# A nanobody against a Flavobacterium DUF3598 protein

The starting design is a nanobody whose three CDR loops rest mainly on the strands of its target, a DUF3598 domain-containing protein from Flavobacterium.

Target: MLGNWKGYYRFDNERIQKVIGYNETEFEIVIDKFDGKEFFGKVNDDEKTGGMKDTGEIIGRLENNEVYFKKIMPRNCSIALNGERVYSEKKHPTLYYSGRLSDEGKKIEGKWRFKRQLGFIFYIIPIIYNPGNGTWRMELK

Starting nanobody: QVQLVESGGGLVQAGGSLRLSCAASGSTPFPYRMGWYRQAPGKQRELVAAITLRGRLNYADSVKGRFTLSRDNAKNTVYLQMNSLKPEDTAVYYCNVESFDDYWGQGTQVTVSS

Here is the predicted structure of the unmutated complex.
């Protein structure tokens, strides 16, 4: 897991992806701590492909070639109707990434999602909703 | 498996001090965030103080200036120095360690008498 990874993500919702204006968003992950099971690192999206500007943190686990990690951003970021990212000081929902290691440990691909949110209809009826999900892949540089 | 060993709770007079400690035993290879929550009877558990691996501190407003959180990364141990204790600080204090999973201590009672 240690090293520099180049990756790409997109939303499953084609309307959202069209608003962003790119086929995929690029990102880089640097994993600088790994004990054979758990790993830790930093993530930077590429703003030029519609990504977030803040540096996030990666906390993950590798089990049986399955990779799971949380992407934790320092502040909330939403996507406006014109495709711009809008930031606030509120906490960003945790992003969950899952995937499978392949190509002798050099490639990973899978799915990502936001943490599911609790909301209310008419301030009375509780609902659980997913603010977004999609696909991703990355490979060791 | 991670185990959290809490110590330092007890009974103290208002205005007094206590120092809580929490040692993570077992292999917590990268505890991203360590800290303390508390829960008084009939109330929800609330954050008291937390510190990340990179040194970012977060305190509840009610304890700022009175409580100091520190972390020894070599020992995977977090310390909460509690000064100027008030009766409203009375609660069970829980150690929390976040890595990929969340880990919680069993809790230690802090009682501040008037």
């Amino acid at each position: 897991m240690l090293g520099n990874w180049k990756g790409y993500y997109r939303f499953d919702n084609e309307r959202i992806q069209k608003v962003i204006g790119y086929n995929e968003t690029e990102f880089e992950i640097v994993i600088d701590k790994f004990d054979g099971k758990e790993f830790f690192g930093k993530v930077n999206d590429d703003e030029k492909t519609g990504g977030m500007k803040d540096t996030g943190e990666i906390i993950g686990r590798l089990e049986n070639n399955e990779v799971y990690f949380k992407k934790i951003m320092p502040r909330n970021c939403s996507i406006a109707l014109n495709g711009e990212r809008v930031y606030s000081e509120k906490k960003h929902p945790t992003l969950y990434y899952s995937g499978r290691l392949s190509d002798e440990g050099k490639k990973i691909e899978g799915k990502w999602r936001f943490k599911r949110q609790l909301g209310f209809i008419f301030y009375i009826i509780p609902i659980i909703y997913n603010p977004g999900n999609g696909t991703w892949r990355m490979e060791l540089k | 498996q991670v185990q959290l060993v809490e110590s330092g709770g007890g009974l103290v007079q208002a205005g007094g001090s206590l120092r809580l400690s929490c040692a993570a035993s077992g292999s917590t290879p990268f505890p991203y965030r360590m800290g303390w929550y508390r829960q008084a009877p009939g109330k929800q558990r609330e954050l008291v103080a937390a510190i990340t691996l990179r040194g970012r501190l977060n305190y509840a407003d009610s304890v700022k200036g009175r409580f100091t959180l520190s972390r020894d990364n070599a020992k995977n141990t977090v310390y909460l120095q509690m000064n100027s204790l008030k009766p409203e600080d009375t609660a069970v204090y829980y150690c929390n360690v976040e890595s990929f999973d969340d880990y919680w201590g069993q809790g230690t009672q802090v009682t501040v008498s008037s």

Numbering is sequential along each chain, not by an antibody scheme. All structures and binding outcomes are predictions, untested by experiment.

In CDR1, Phe30 lies against target Lys33, Phe34, Asp35, Glu38 and Phe40, and Tyr32 against target Phe40, Glu57 and Ile59. CDR2 also covers target Phe40, while Phe100 of CDR3 spans target Ile59 to Arg61 and Tyr68. Each mutant is compared with the incumbent, the best design so far, initially this one.

## Pro31 to Ile, Arg54 to Glu

With isoleucine in place of Pro31 and glutamate in place of Arg54, predicted binding is essentially unchanged, and the incumbent stays. Position 31 makes no lasting contact either way. Arg54 pairs with target Glu57 but sits near the like-charged target Lys42. Glutamate pairs with Lys42 instead, apparently an even trade.

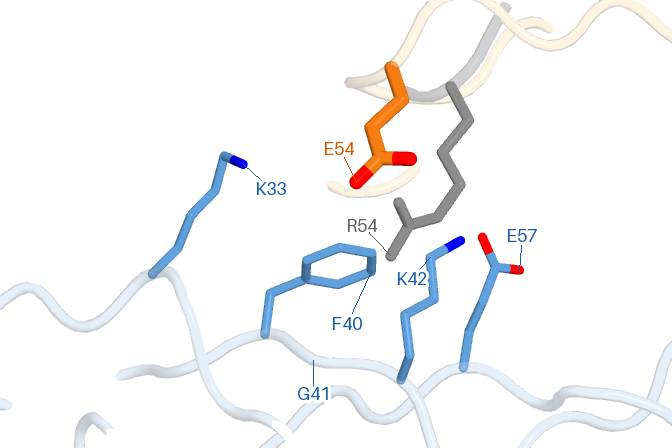
Arg54 to Glu near target Phe40, Lys42 and Glu57, with the old side chain gray, the new one orange and target residues blue. Here and below, any dashes link polar atoms that lie close in one sampled model; only those that persist from model to model count as bonds in the text.

## Phe30 to Tyr, Tyr32 to Asn, Ser99 to Ala

Tyrosine in place of Phe30, asparagine in place of Tyr32 and alanine in place of Ser99 are together predicted to destabilize the complex. No reliable pose emerges. Losing the ring at 32, or the serine's hydrogen bond to target Glu38, could contribute.

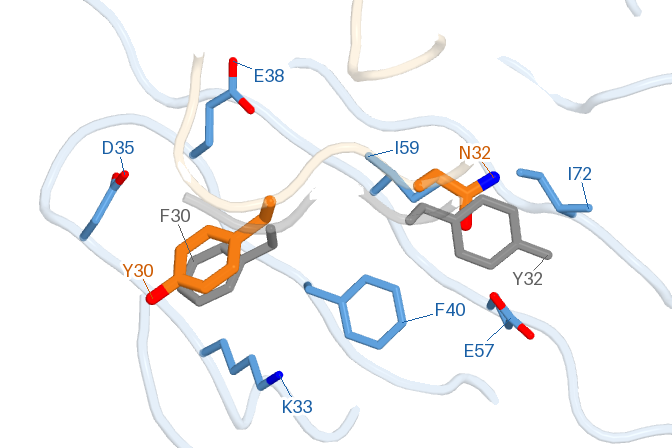
Phe30 to Tyr and Tyr32 to Asn, with target Lys33, Glu38, Phe40 and Ile59.

## Phe100 to Tyr

Tyrosine in place of Phe100 scores about level, so phenylalanine stays. The new ring keeps the old contacts and adds packing on target Phe69 and Lys70, while binder Phe30 loses touch with target Glu38. The hydroxyl seems merely tolerated.

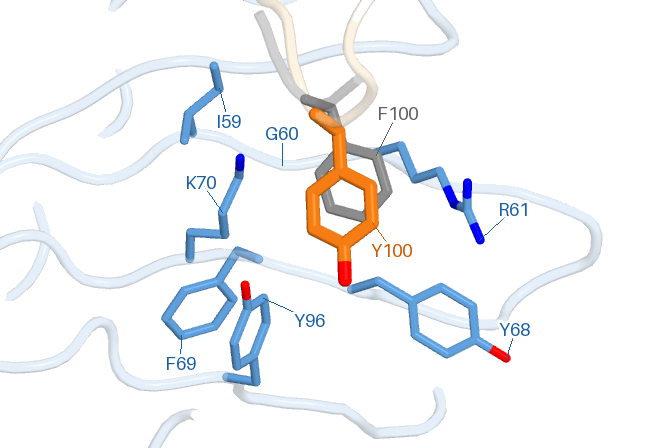
Phe100 to Tyr, with target Ile59, Arg61, Tyr68 and Lys70.

## Pro29 to Ile, Tyr32 to Phe, Glu98 to Asp

A mutant with isoleucine in place of Pro29, phenylalanine in place of Tyr32 and aspartate in place of Glu98 is inferior by the score. Its placement is uncertain. The shorter acid might miss Glu98's salt-bridge partner, target Lys70, but either CDR1 change could equally be responsible.

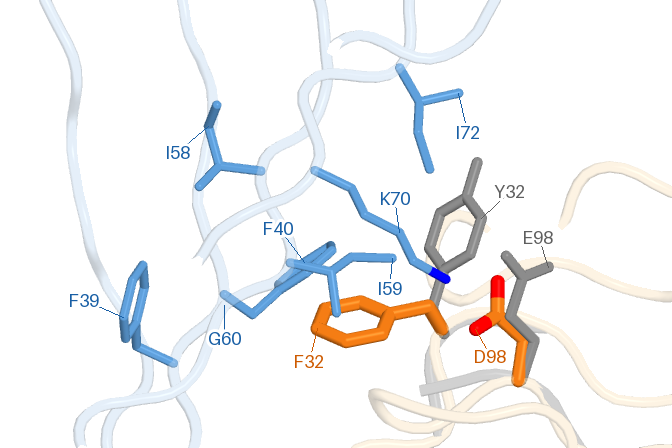
Tyr32 to Phe and Glu98 to Asp, overlaid on the earlier pose near target Phe40, Ile59 and Lys70.

## Pro29 to Ala, Phe100 to Leu

Alanine in place of Pro29, with leucine in place of Phe100, is predicted to bind better and becomes the incumbent. Alanine keeps proline's packing on target Asp35 and Glu38 and adds a backbone hydrogen bond to Glu38, plausibly because it has the amide hydrogen proline lacks. Leucine still covers target Ile59 to Arg61.

Binder Thr28 gains a hydrogen bond to target Glu38, and the Ser99 backbone one to target Lys70. The salt bridges of binder Glu98 and Asp101 disappear, so they seem dispensable.

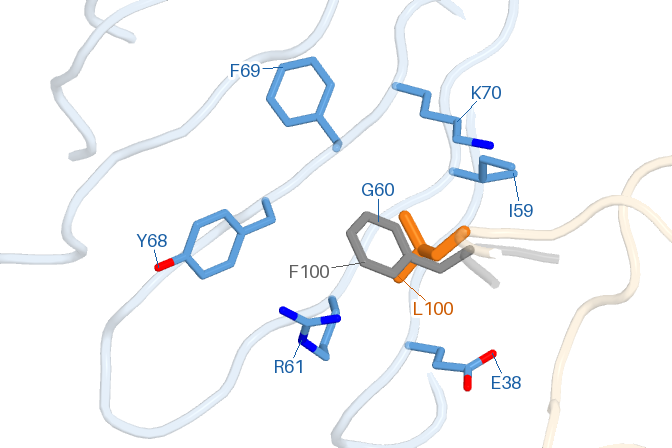
Phe100 to Leu, with target Ile59, Gly60, Arg61 and Tyr68.

## Ala29 to Asn, Ser99 to Ala

Predicted binding worsens with asparagine in place of Ala29 and alanine in place of Ser99. Both backbone hydrogen bonds survive, and asparagine adds a bond to target Asp35. However, it stops packing on target Glu38, and binder Tyr32 loses a hydrogen bond to target Glu57, which may outweigh the gain.

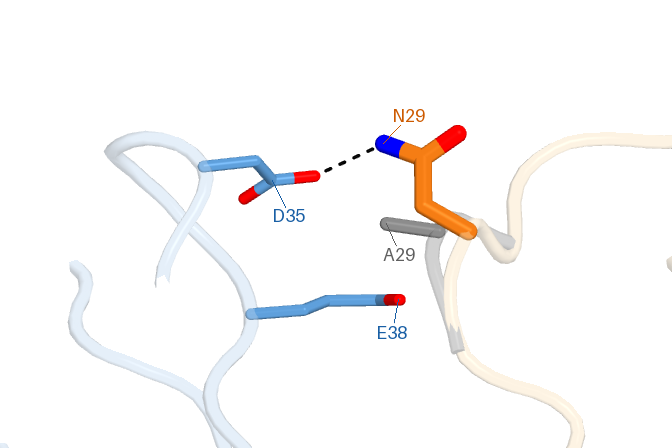
Ala29 to Asn, with target Asp35 and Glu38.

## Leu53 to Phe, Asp101 to Glu

Phenylalanine in place of Leu53, alongside glutamate in place of Asp101, is inferior by the score. Either residue at 53 rests on target Lys33 and Phe40, and either acid only grazes target Lys70. The contacts leave the decline unexplained.

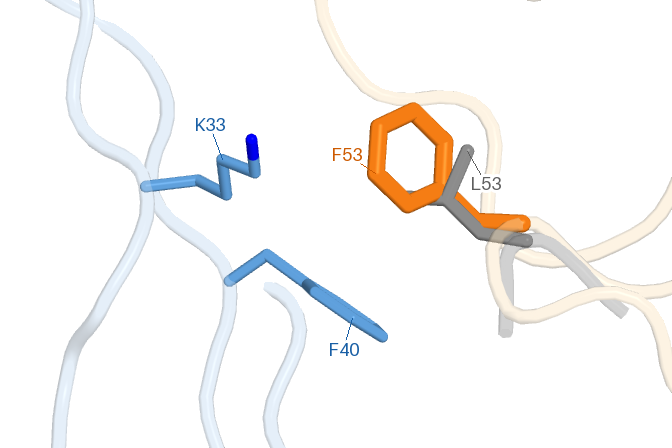
Leu53 to Phe, with target Lys33 and Phe40.

## Ala29 to Ser, Arg54 to Gln

Serine in place of Ala29 and glutamine in place of Arg54 are predicted to destabilize the complex. The pose is unresolved. Neutral glutamine cannot keep the incumbent's salt bridges to target Asp32 and Glu57, though its effect is inseparable from serine's.

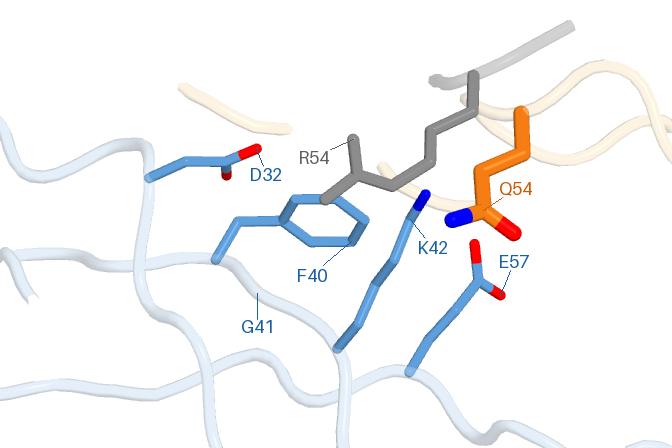
Arg54 to Gln, with target Asp32, Phe40, Lys42 and Glu57.

## Arg54 to Gly, Ser99 to Gly, Asp101 to Asn

Glycine in place of both Arg54 and Ser99, plus asparagine in place of Asp101, is predicted to stabilize the complex, giving a new incumbent. Gly54 gives up the salt bridges, escapes the like charge of target Lys42 and bonds to target Glu57 through its backbone. Binder Thr52 now also bonds to Glu57, and binder Arg56 meets target Pro74, suggesting that CDR2 settles closer.

Binder Phe30 trades packing on target Phe40 for a backbone bond to target Glu38. Gly99 keeps its bond to target Lys70, and Asn101 has no stable partner.

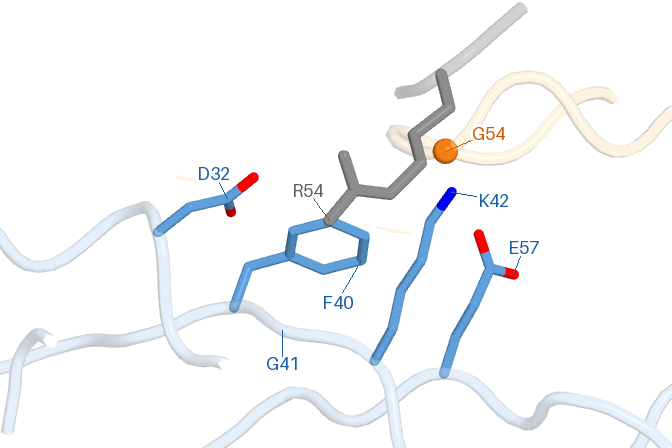
Arg54 to Gly, with target Asp32, Phe40, Lys42 and Glu57.

## Gly54 to Thr, Leu100 to Phe

With threonine in place of Gly54 and phenylalanine in place of Leu100, the mutant is predicted to bind far worse. Threonine bonds to target Glu57, but the new Thr52 and Arg56 contacts vanish, perhaps because a branched side chain displaces the loop. Phenylalanine misses leucine's contacts with target Glu38 and Ile59. The returning salt bridge from binder Glu98 to target Lys70 does not compensate.

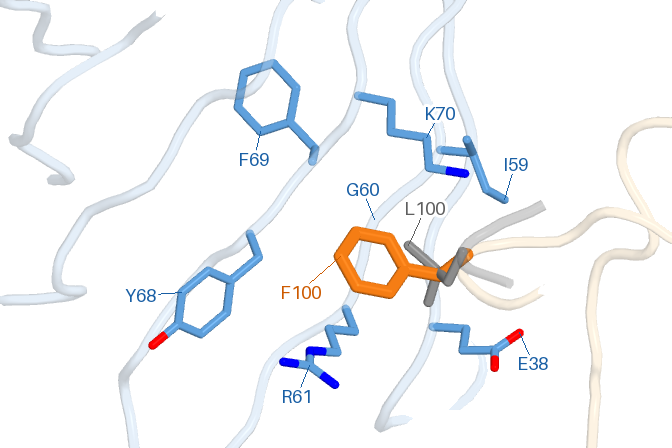
Leu100 to Phe, with target Glu38, Ile59, Arg61 and Tyr68.

## Gly54 to Glu, Arg56 to Phe, Leu100 to Gln

Glutamate in place of Gly54, phenylalanine in place of Arg56 and glutamine in place of Leu100 prove far inferior by the score. No dependable pose remains. The changes remove Arg56's salt bridge to target Glu57, put an acid near that residue and make a packing side chain polar. Any of these might hurt.

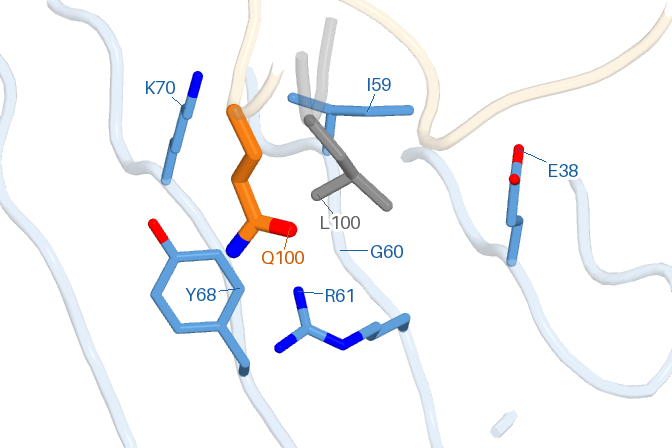
Leu100 to Gln, overlaid on the earlier pose near target Ile59, Arg61 and Tyr68.

## Phe30 to Leu, Tyr32 to Ser

Leucine in place of Phe30 with serine in place of Tyr32 is predicted to destabilize the complex severely. The nanobody cannot be placed with confidence. The two rings cover target Lys33 to Asp35, Glu38 to Phe40, Ile59 and Ile72, a surface that smaller side chains probably cannot fill.

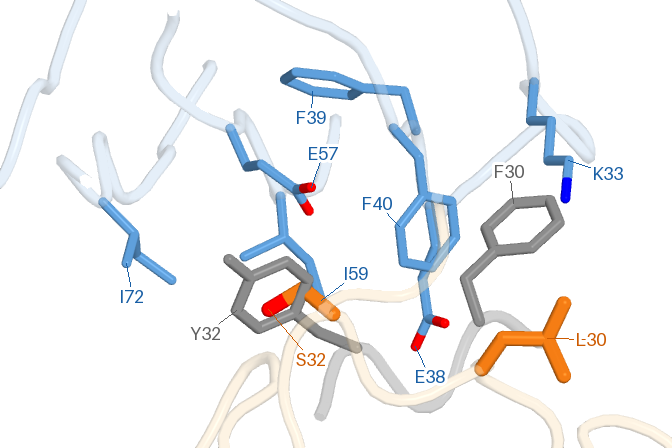
Phe30 to Leu and Tyr32 to Ser, with target Lys33, Phe39, Phe40, Ile59 and Ile72.

## Ala29 to Pro, Arg56 to Ile

Predicted binding falls sharply with proline in place of Ala29 and isoleucine in place of Arg56. The hydrogen bonds from binder positions 28, 29 and 30 to target Glu38 all go. Isoleucine still touches target Glu57 and Pro74, but lacks arginine's salt bridge and its bond to the target Thr55 backbone. Both loops thus lose polar anchors.

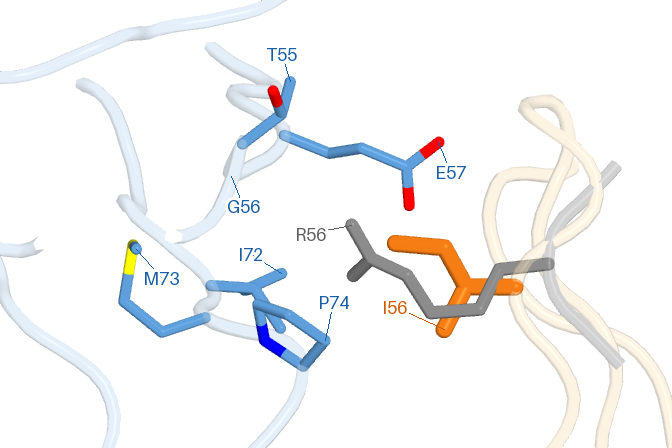
Arg56 to Ile, with target Thr55, Glu57 and Pro74.

## Leu53 to Phe

On its own, phenylalanine in place of Leu53 is far inferior by the score. Leucine packs on target Phe40, whereas the mutant has no trustworthy pose. The larger, rigid ring presumably suits this spot less well.

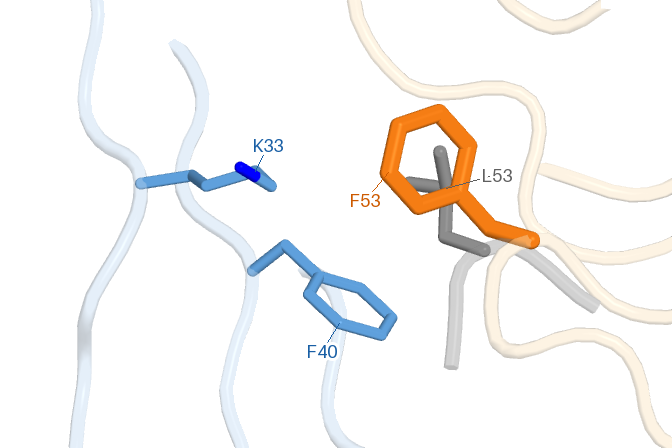
Leu53 to Phe, with target Lys33 and Phe40.

## Tyr32 to Arg

Arginine in place of Tyr32 is predicted to bind much worse. Tyrosine packs on target Phe40, Ile59 and Ile72 while hydrogen-bonding to target Glu57. Arginine could in principle pair with that acid, yet no convincing pose forms, suggesting that this largely nonpolar patch prefers a ring to a charge.

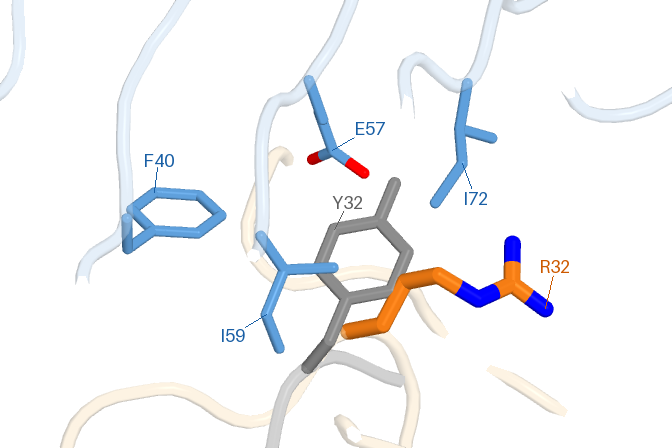
Tyr32 to Arg, with target Phe40, Glu57, Ile59 and Ile72.

## Gly99 to Ser

Serine in place of Gly99 is superior by the score and is kept. The backbone bond to target Lys70 persists, and binder Leu100 actually loses contact with target Glu38 and Ile59, so contacts do not explain the gain. Serine may restrain the loop. The earlier three-change improvement therefore probably came despite Gly99.

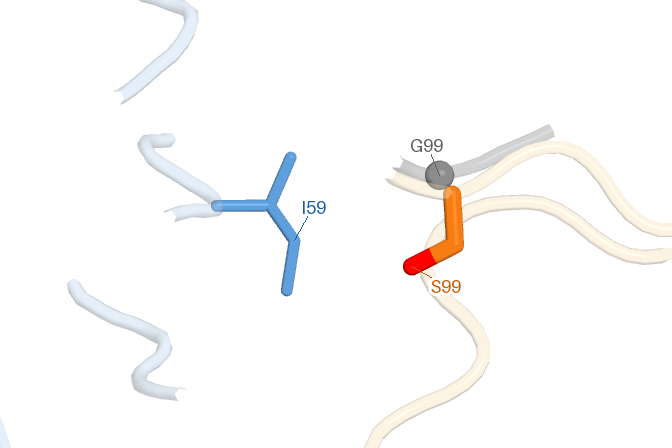
Gly99 to Ser, with target Ile59.

## The final design

This last mutant is the best overall, carrying Ala29, Gly54, Leu100 and Asn101, with the original Ser99 restored. It is predicted to bind far better than the start, with moderate confidence in the modelled interface.

Final nanobody: QVQLVESGGGLVQAGGSLRLSCAASGSTAFPYRMGWYRQAPGKQRELVAAITLGGRLNYADSVKGRFTLSRDNAKNTVYLQMNSLKPEDTAVYYCNVESLNDYWGQGTQVTVSS

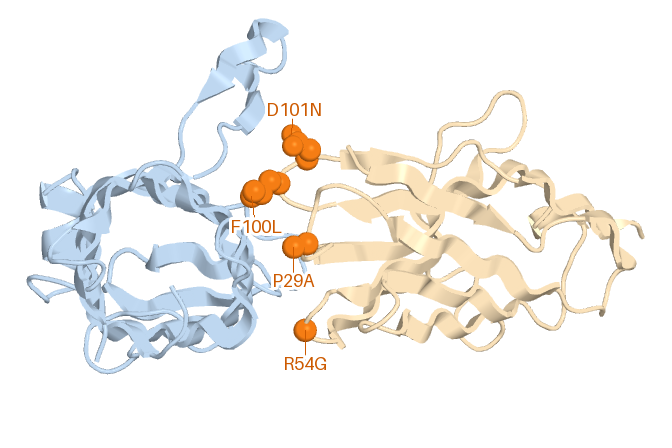
The final complex, with the target pale blue, the binder pale orange and side chains differing from the start as orange spheres.

## What this target wants

The predictions favor a CDR1 with aromatic Phe30 and Tyr32 covering the target's strands, while Thr28 and the backbone of a small Ala29 bond to target Glu38. In CDR2 they favor Thr52, Gly54 and Arg56 gathered around target Glu57, with Leu53 on target Phe40. In CDR3 they favor Ser99 bonding through its backbone to target Lys70, and nonpolar Leu100 against target Gly60, Arg61 and Tyr68. CDR3 salt bridges appear unnecessary.

Single changes argue against arginine at binder position 32, phenylalanine at 53 and glycine at 99. Combined changes caution, less firmly, against proline at 29, shrinking the CDR1 rings, adding a side chain to Gly54 or making position 56 nonpolar.